A phenylalanine on a surface loop was the landmark of this site, with prolines and arginines nearby and a methionine on a strand. The target was a DinB family protein from a Dehalococcoidia bacterium, possibly a single domain of it, and the binder was a 90-residue minibinder. Every structure and binding outcome here was computed rather than measured.

The target sequence: MQEAPTSSDRFLLKALGEAAGELRGLLWSTSERQAREPGEGQDEGWCLLAIAFHLREVERETTQQFETILRRPFTPIRNIDLDNIPFPEDYQYVSIDEAISGFSHARQDTSYSLWGLSQTEWERTAMHPYRGEVALIDLVRDLYKHDLEHLWQARRMLGLDPIPRR

The starting binder: MDFDIEDVDFNDLEEVLDFLLELYDAGVEAGDSKKFSQTASEVVAEFAEKYEGGEKLKEEAEERGEDPSIAVSNYLLEKFEEKLDERDEQ

Predicted starting complex, target first:
């Protein structure tokens, strides 16, 4: 079933691109003041700027990890903390536009690194500190899930329906 | 070569890394990722339990807002990756 895994992989790359586009579109017109307004309830500790900054930093680190997996078989990898709330001192001087643009650029690098991979490359494994052996495709699926969680979070913080009704 | 983890001094980071490198090379030569990953996971677990620097690593992770429960394992695999990168450059 060589074609089915390849079709799945192309769907995943399209999904990553669409999620990034939605995140960018949602945050593009946010004023610097609005971007820094603190989240409430389940979003305590976040602001929209923190989300954008976090997405950029995760993407940059994740892209490097994917490239290493593609270069070195069975490579050890570190855990990338997808849920870490950034400290304000790390992002307070970053504009929302810089964070969004940085994320978009980093996502382009990720997509470029993953474009045209064979089924064998998508199935290449790495060693995770507590998950043991993991495949590249599973890590990319984790990244997509992470995109969706932050997209839903950002929509909620903007007063929109976090999860589309359809 | 004998990959008996009972012979490893888990308080000696370089000895643990050397053991992991030998295990990795054997796994690559054999084309057997499962054998490598199973034994390597045991090494990581033993290091996380026995490494005397573990508490300091957990404290440092907490200061960065990171999960301390995986801090020691992360540290080891980060150092292992660095060792492989250095070797690739030579």
């Amino acid at each position: 079933m060589q074609e089915a895994p390849t079709s799945s992989d192309r769907f995943l790359l399209k999904a990553l691109g669409e999620a990034a586009g939605e995140l960018r579109g949602l945050l593009w017109s946010t004023s610097e003041r609005q971007a820094r307004e603190p989240g409430e309830g389940q979003d305590e500790g976040w602001c929209l700027l923190a989300i954008a900054f976090h997405l950029r930093e995760v993407e940059r680190e994740t892209t490097q990890q994917f490239e290493t997996i593609l270069r070195r078989p069975f490579t050890p990898i570190r855990n990338i903390d997808l849920d870490n709330i950034p400290f304000p001192e790390d992002y307070q001087y970053v504009s929302i536009d810089e964070a969004i643009s940085g994320f978009s650029h980093a996502r382009q690098d990720t997509s470029y690194s993953l474009w045209g991979l064979s089924q064998t490359e998508w199935e290449r494994t790495a060693m995770h500190p507590y998950r043991g052996e993991v495949a590249l495709i599973d890590l990319v699926r984790d990244l997509y899930k992470h995109d969706l969680e932050h997209l839903w979070q950002a929509r909620r913080m903007l007063g929109l329906d976090p999860i589309p009704r359809r | 070569m004998d990959f008996d983890i009972e012979d490893v001094d888990f308080n000696d980071l370089e000895e643990v890394l050397d053991f992991l490198l030998e295990l990795y090379d054997a796994g690559v030569e054999a084309g057997d990722s499962k054998k490598f990953s199973q034994t390597a996971s045991e090494v990581v677990a033993e290091f996380a339990e026995k490494y005397e620097g573990g508490e300091k690593l957990k404290e440092e992770a907490e200061e960065r807002g990171e999960d301390p429960s995986i801090a020691v394992s992360n540290y080891l695999l980060e150092k292992f990756e660095e060792k492989l990168d250095e070797r690739d450059e030579q």

That phenylalanine was target F74, and binder helices 1 and 2 gathered around it. Helix 4 ran along target R71 to N79 and also reached M127 to Y130. Each design was compared with the template, meaning the best binder up to that point.

We begin with G65→F. Binding-wise, this variant was predicted to be severely impaired. The glycine, in a binder loop, had only brushed target D81, N84 and F87, and with phenylalanine no reliable bound arrangement emerged. The ring may have been too bulky, or the loop may have needed a backbone shape that glycine adopts easily. The starting binder remained the template.

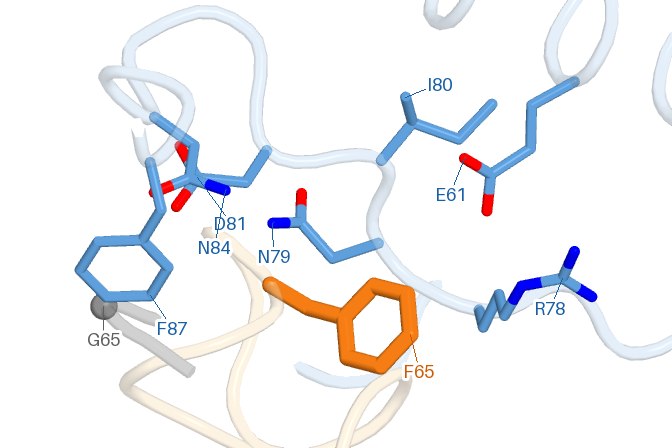
G65→F laid onto the earlier design's pose near target D81, N84 and F87, with the old side chain gray, the new one orange and target residues blue. Only one of the repeated predictions is pictured each time, with dashes for its possible hydrogen bonds; a bond that most other predictions lack is treated as absent in the text.

According to the structural model, E42→R in helix 2 left binding essentially unaffected. Neither the glutamate nor the arginine made lasting contact with the target, so the reversed charge presumably had nothing to act on. The template kept its glutamate.

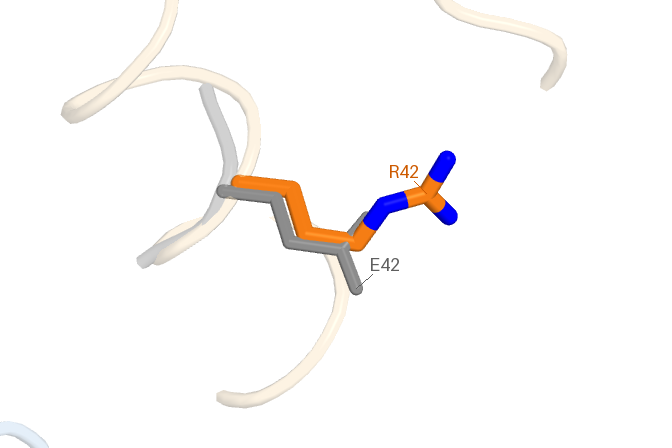
E42→R, with no target residue close enough to be drawn.

L77→M in helix 4 gave what was likely a better binder than the template, by prediction. Leucine had rested against target P76, M127, H128 and P129. Methionine kept all but H128, while binder S73 loosened its hold on P129. Those contacts alone did not explain a gain, though an unbranched, flexible side chain may have fitted between the prolines more comfortably. This design became the template.

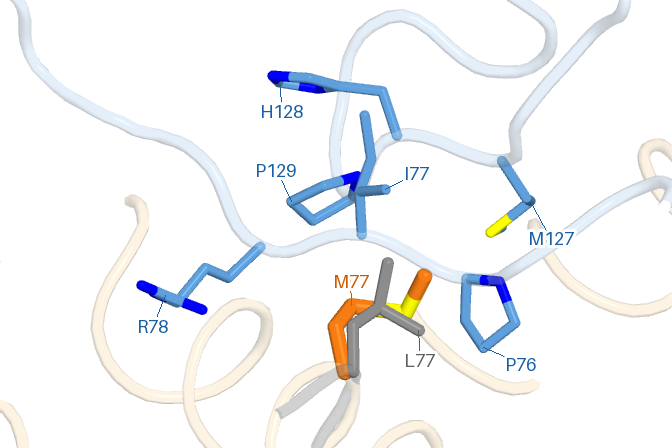
L77→M among target P76, M127, H128 and P129.

In the model, the N74→D variant seemed to bind about as strongly as the template. This helix 4 asparagine had lain against target R78 and N79 and hydrogen-bonded to the N79 backbone. Aspartate gave up the packing on N79 but kept the rest, including the hydrogen bond. Its negative charge brought no evident benefit beside the arginine, and it was not adopted.

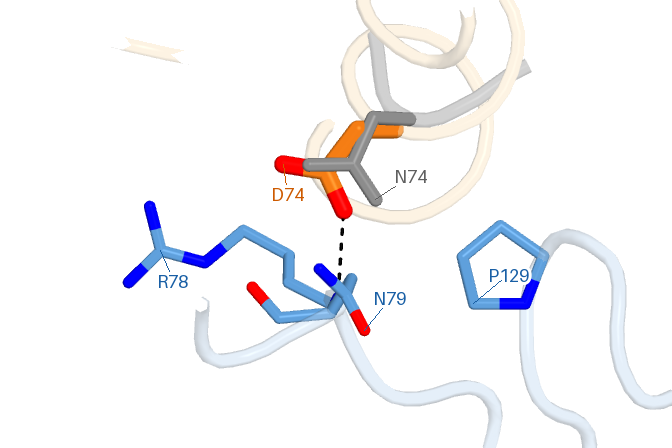
N74→D beside target R78 and N79.

With D32→F, the binder was expected to hold the target just as strongly. The aspartate, in a loop, had only grazed target F74, whereas the new ring settled against both P73 and F74. Next door, however, binder S33 lost its contact with F74 and its hydrogen bond to target E133. Gain and loss may have cancelled, and the template stayed as it was.

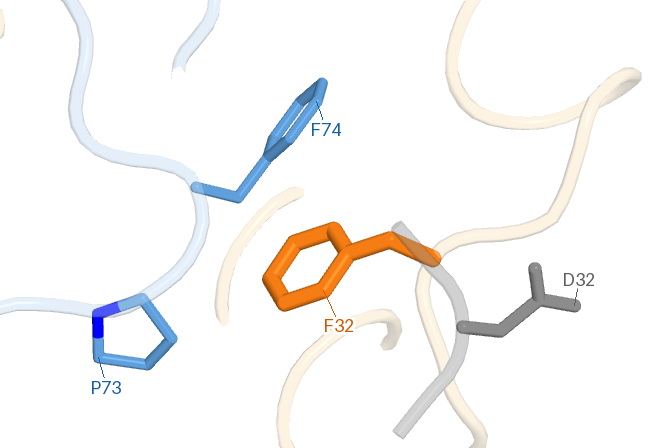
D32→F next to target P73 and F74.

For the binder carrying Y24→L, the computed association was disfavored relative to the template. From helix 1, tyrosine had lain against target R72 and F74 and made a hydrogen bond to the backbone of P73. Leucine retained only F74. It was hydrophobic but shorter and had no hydroxyl, which suggested that reach and hydrogen bonding counted here. Tyrosine stayed.

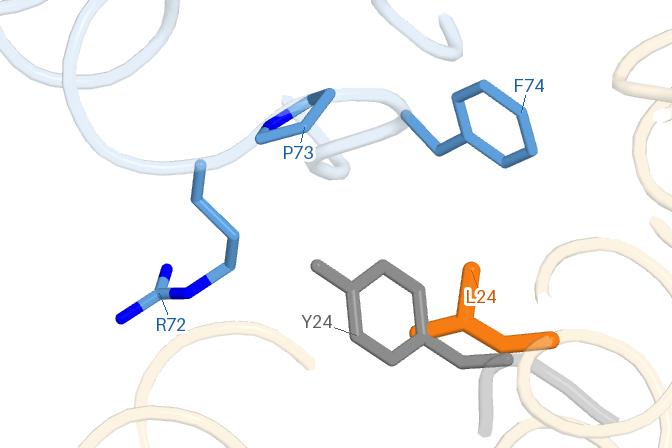
Y24→L facing target R72, P73 and F74.

Binding-wise, the F36→L variant was predicted to be unchanged. In the current template, this helix 2 phenylalanine leaned on target F74. Leucine touched both F74 and M127, and elsewhere binder E81 gained a hydrogen bond to target T68. An aromatic ring was apparently unnecessary here, but the mutation offered no advantage and was left behind.

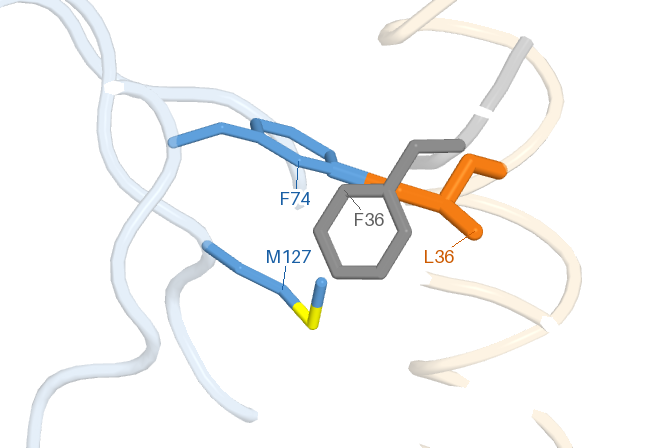
F36→L near target F74 and M127.

According to the model, S33→I, also in helix 2, made no real difference to binding. Serine had touched target F74 and hydrogen-bonded to E133, and isoleucine kept only the F74 contact. Either the hydrogen bond was worth little or the larger nonpolar surface made up for it. The template retained serine.

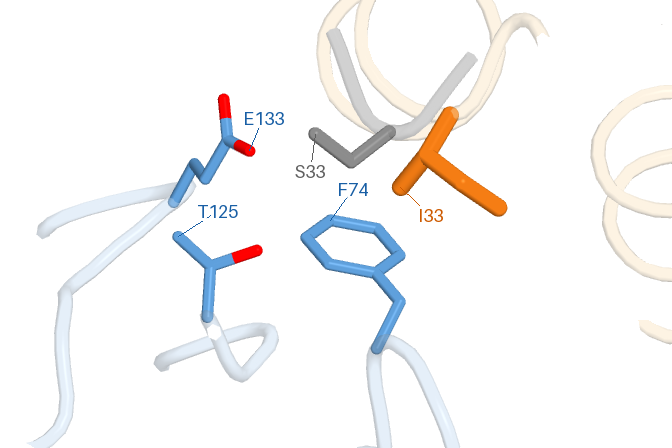
S33→I with target F74, T125 and E133.

S73→A in helix 4 was predicted to be on par with the template. Serine by now made only glancing contact with target P129, and alanine did the same. The hydroxyl seemed to contribute little, and the mutation was not kept.

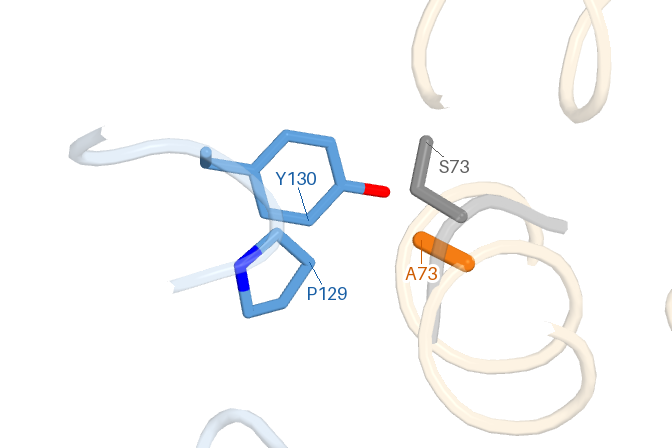
S73→A near target P129 and Y130.

The S73→G variant, at the same position, seemed in the model to bind about as strongly as the template. Glycine had no persistent target contact, while binder M77 picked up target R78. Since serine, alanine and glycine fared alike, this small side chain probably carried little of the interface. Serine remained.

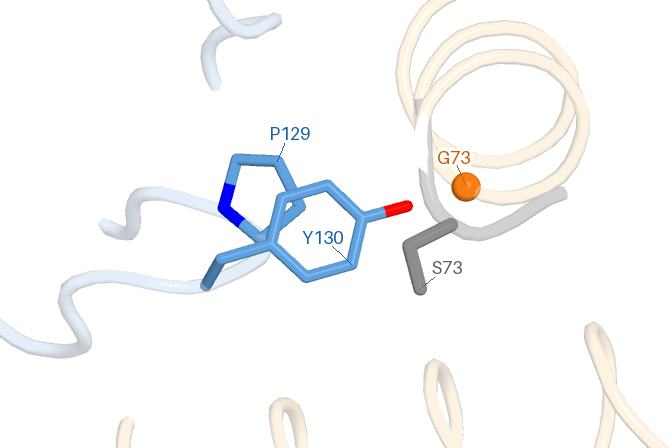
S73→G near target P129 and Y130.

Given A40→V in helix 2, the binder was expected to bind just as strongly. Alanine and valine both sat against target M127. There was evidently room for a branched side chain, but it found no new partner, and the template kept alanine.

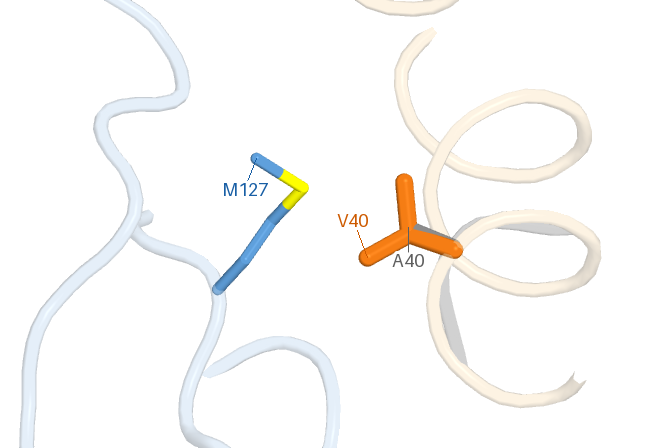
A40→V beside target M127.

For the binder carrying N74→F, association was predicted to be less favorable than for the template. The ring lay against target N79, P129 and Y130, but the asparagine's contact with R78 and its hydrogen bond to the N79 backbone were gone. Binder V28 gained target P73, and binder E81 gained a hydrogen bond to the R78 backbone, without making up the difference. Recall that aspartate had preserved both the N79 bond and the predicted binding. This position therefore seemed to suit a compact polar group, and asparagine stayed.

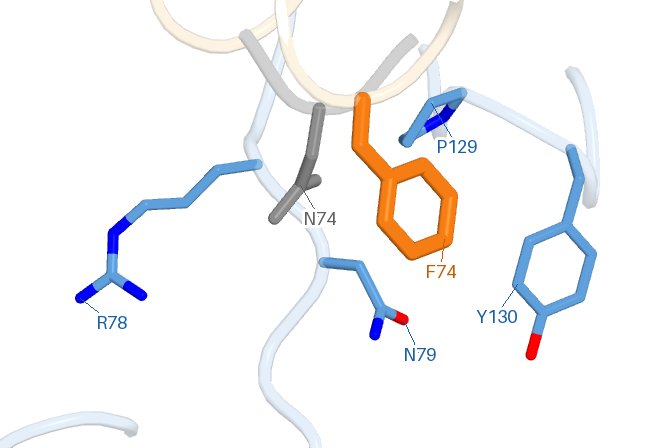
N74→F in the binder, among target R78, N79, P129 and Y130.

Binding-wise, the F36→K variant was predicted to be improved. Lysine gave up the phenylalanine's contact with target F74 and merely skimmed M127, and binder M77 lost M127 as well. The gains came farther along helix 2, where binder S37 met target G132 and binder S41 hydrogen-bonded to the backbones of H128 and P129. Leucine had held on to F74 without any benefit, so perhaps releasing that contact let the helix settle against the target's other loop. This design became the template.

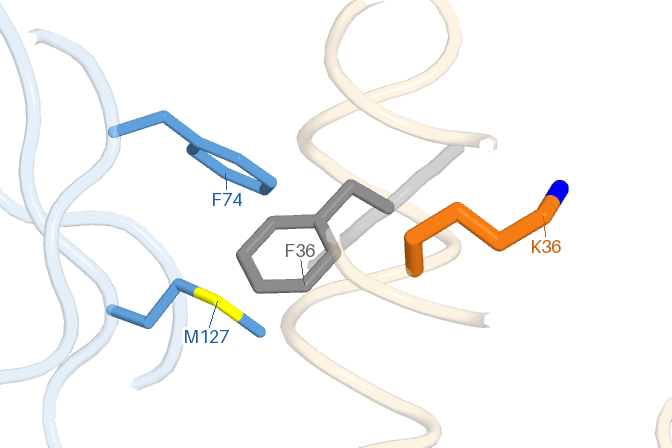
F36→K near target F74 and M127.

According to the structural model, L84→F in helix 4 decreased binding sharply. Leucine had nestled against target R72 and P76, and with phenylalanine the complex could no longer be placed with confidence. There were thus no new contacts to inspect, but a rigid ring may have been too large for that space. Leucine was retained.

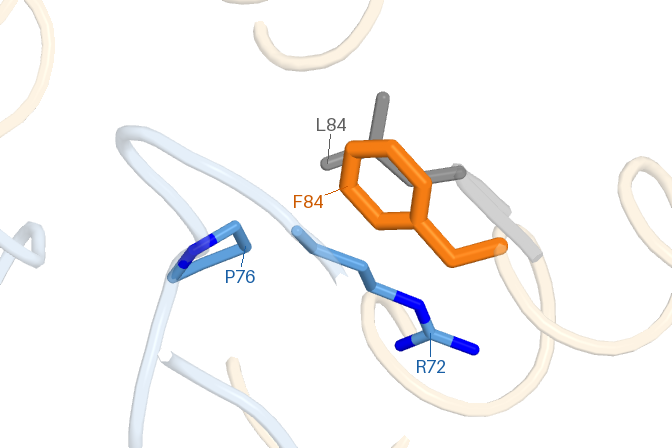
L84→F by target R72 and P76.

D67→E, in a binder loop, was likely on par with the template in predicted binding. Aspartate had been at the fringe of target D81, and the longer glutamate found no regular partner. The position seemed peripheral, and the mutation was not carried forward.

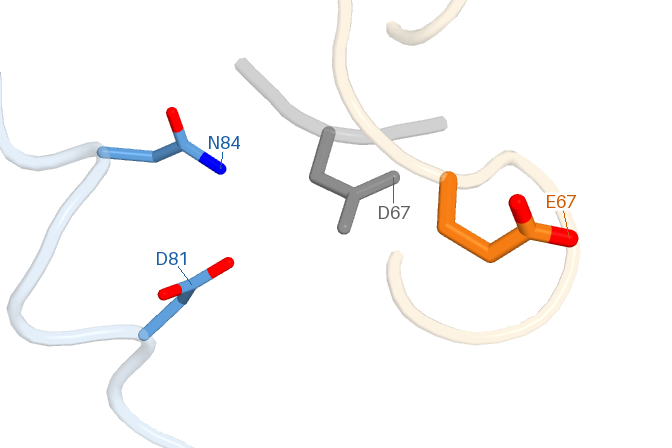
D67→E near target D81 and N84.

The best design overall was therefore L77→M/F36→K, with a confidently modelled interface and far better predicted binding than the start.

Its sequence: MDFDIEDVDFNDLEEVLDFLLELYDAGVEAGDSKKKSQTASEVVAEFAEKYEGGEKLKEEAEERGEDPSIAVSNYLMEKFEEKLDERDEQ

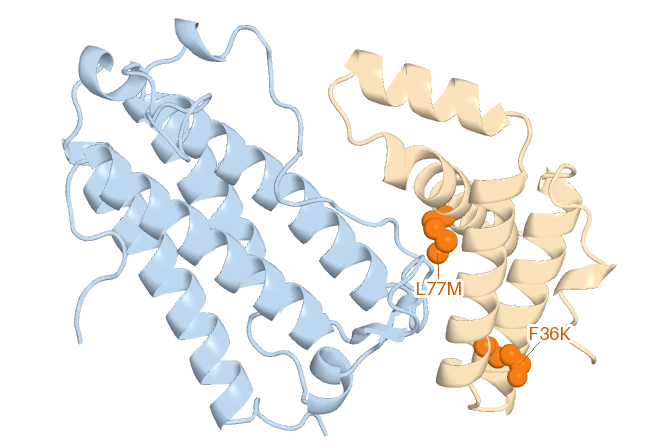
The whole final complex, with the target pale blue, the binder pale orange and the side chains that differ from the start as orange spheres.

So what did this target want? Around target F74, the predictions favored binder Y24, with its reach to R72 and its hydrogen bond to the P73 backbone, accompanied by V28 and S33. Along helix 4, they favored a compact polar side chain at binder 74 to bond with the target N79 backbone, flexible methionine at 77 between the target's prolines, and leucine at 84. In the final model, binder F80 covered target P76 and M127, and acidic residues paired with the target's arginines, E78 with R78 and both D85 and D88 with R72, though none of these was mutated.

On helix 2, the predictions favored lysine over phenylalanine or leucine at binder 36, with S37 and S41 engaging the target's H128 to G132 loop. The mutations tried at binder 32, 33, 40, 42, 67 and 73 made little difference. What the predictions argued against was shortening binder Y24 to leucine, or placing phenylalanine at binder 65, 74 or 84.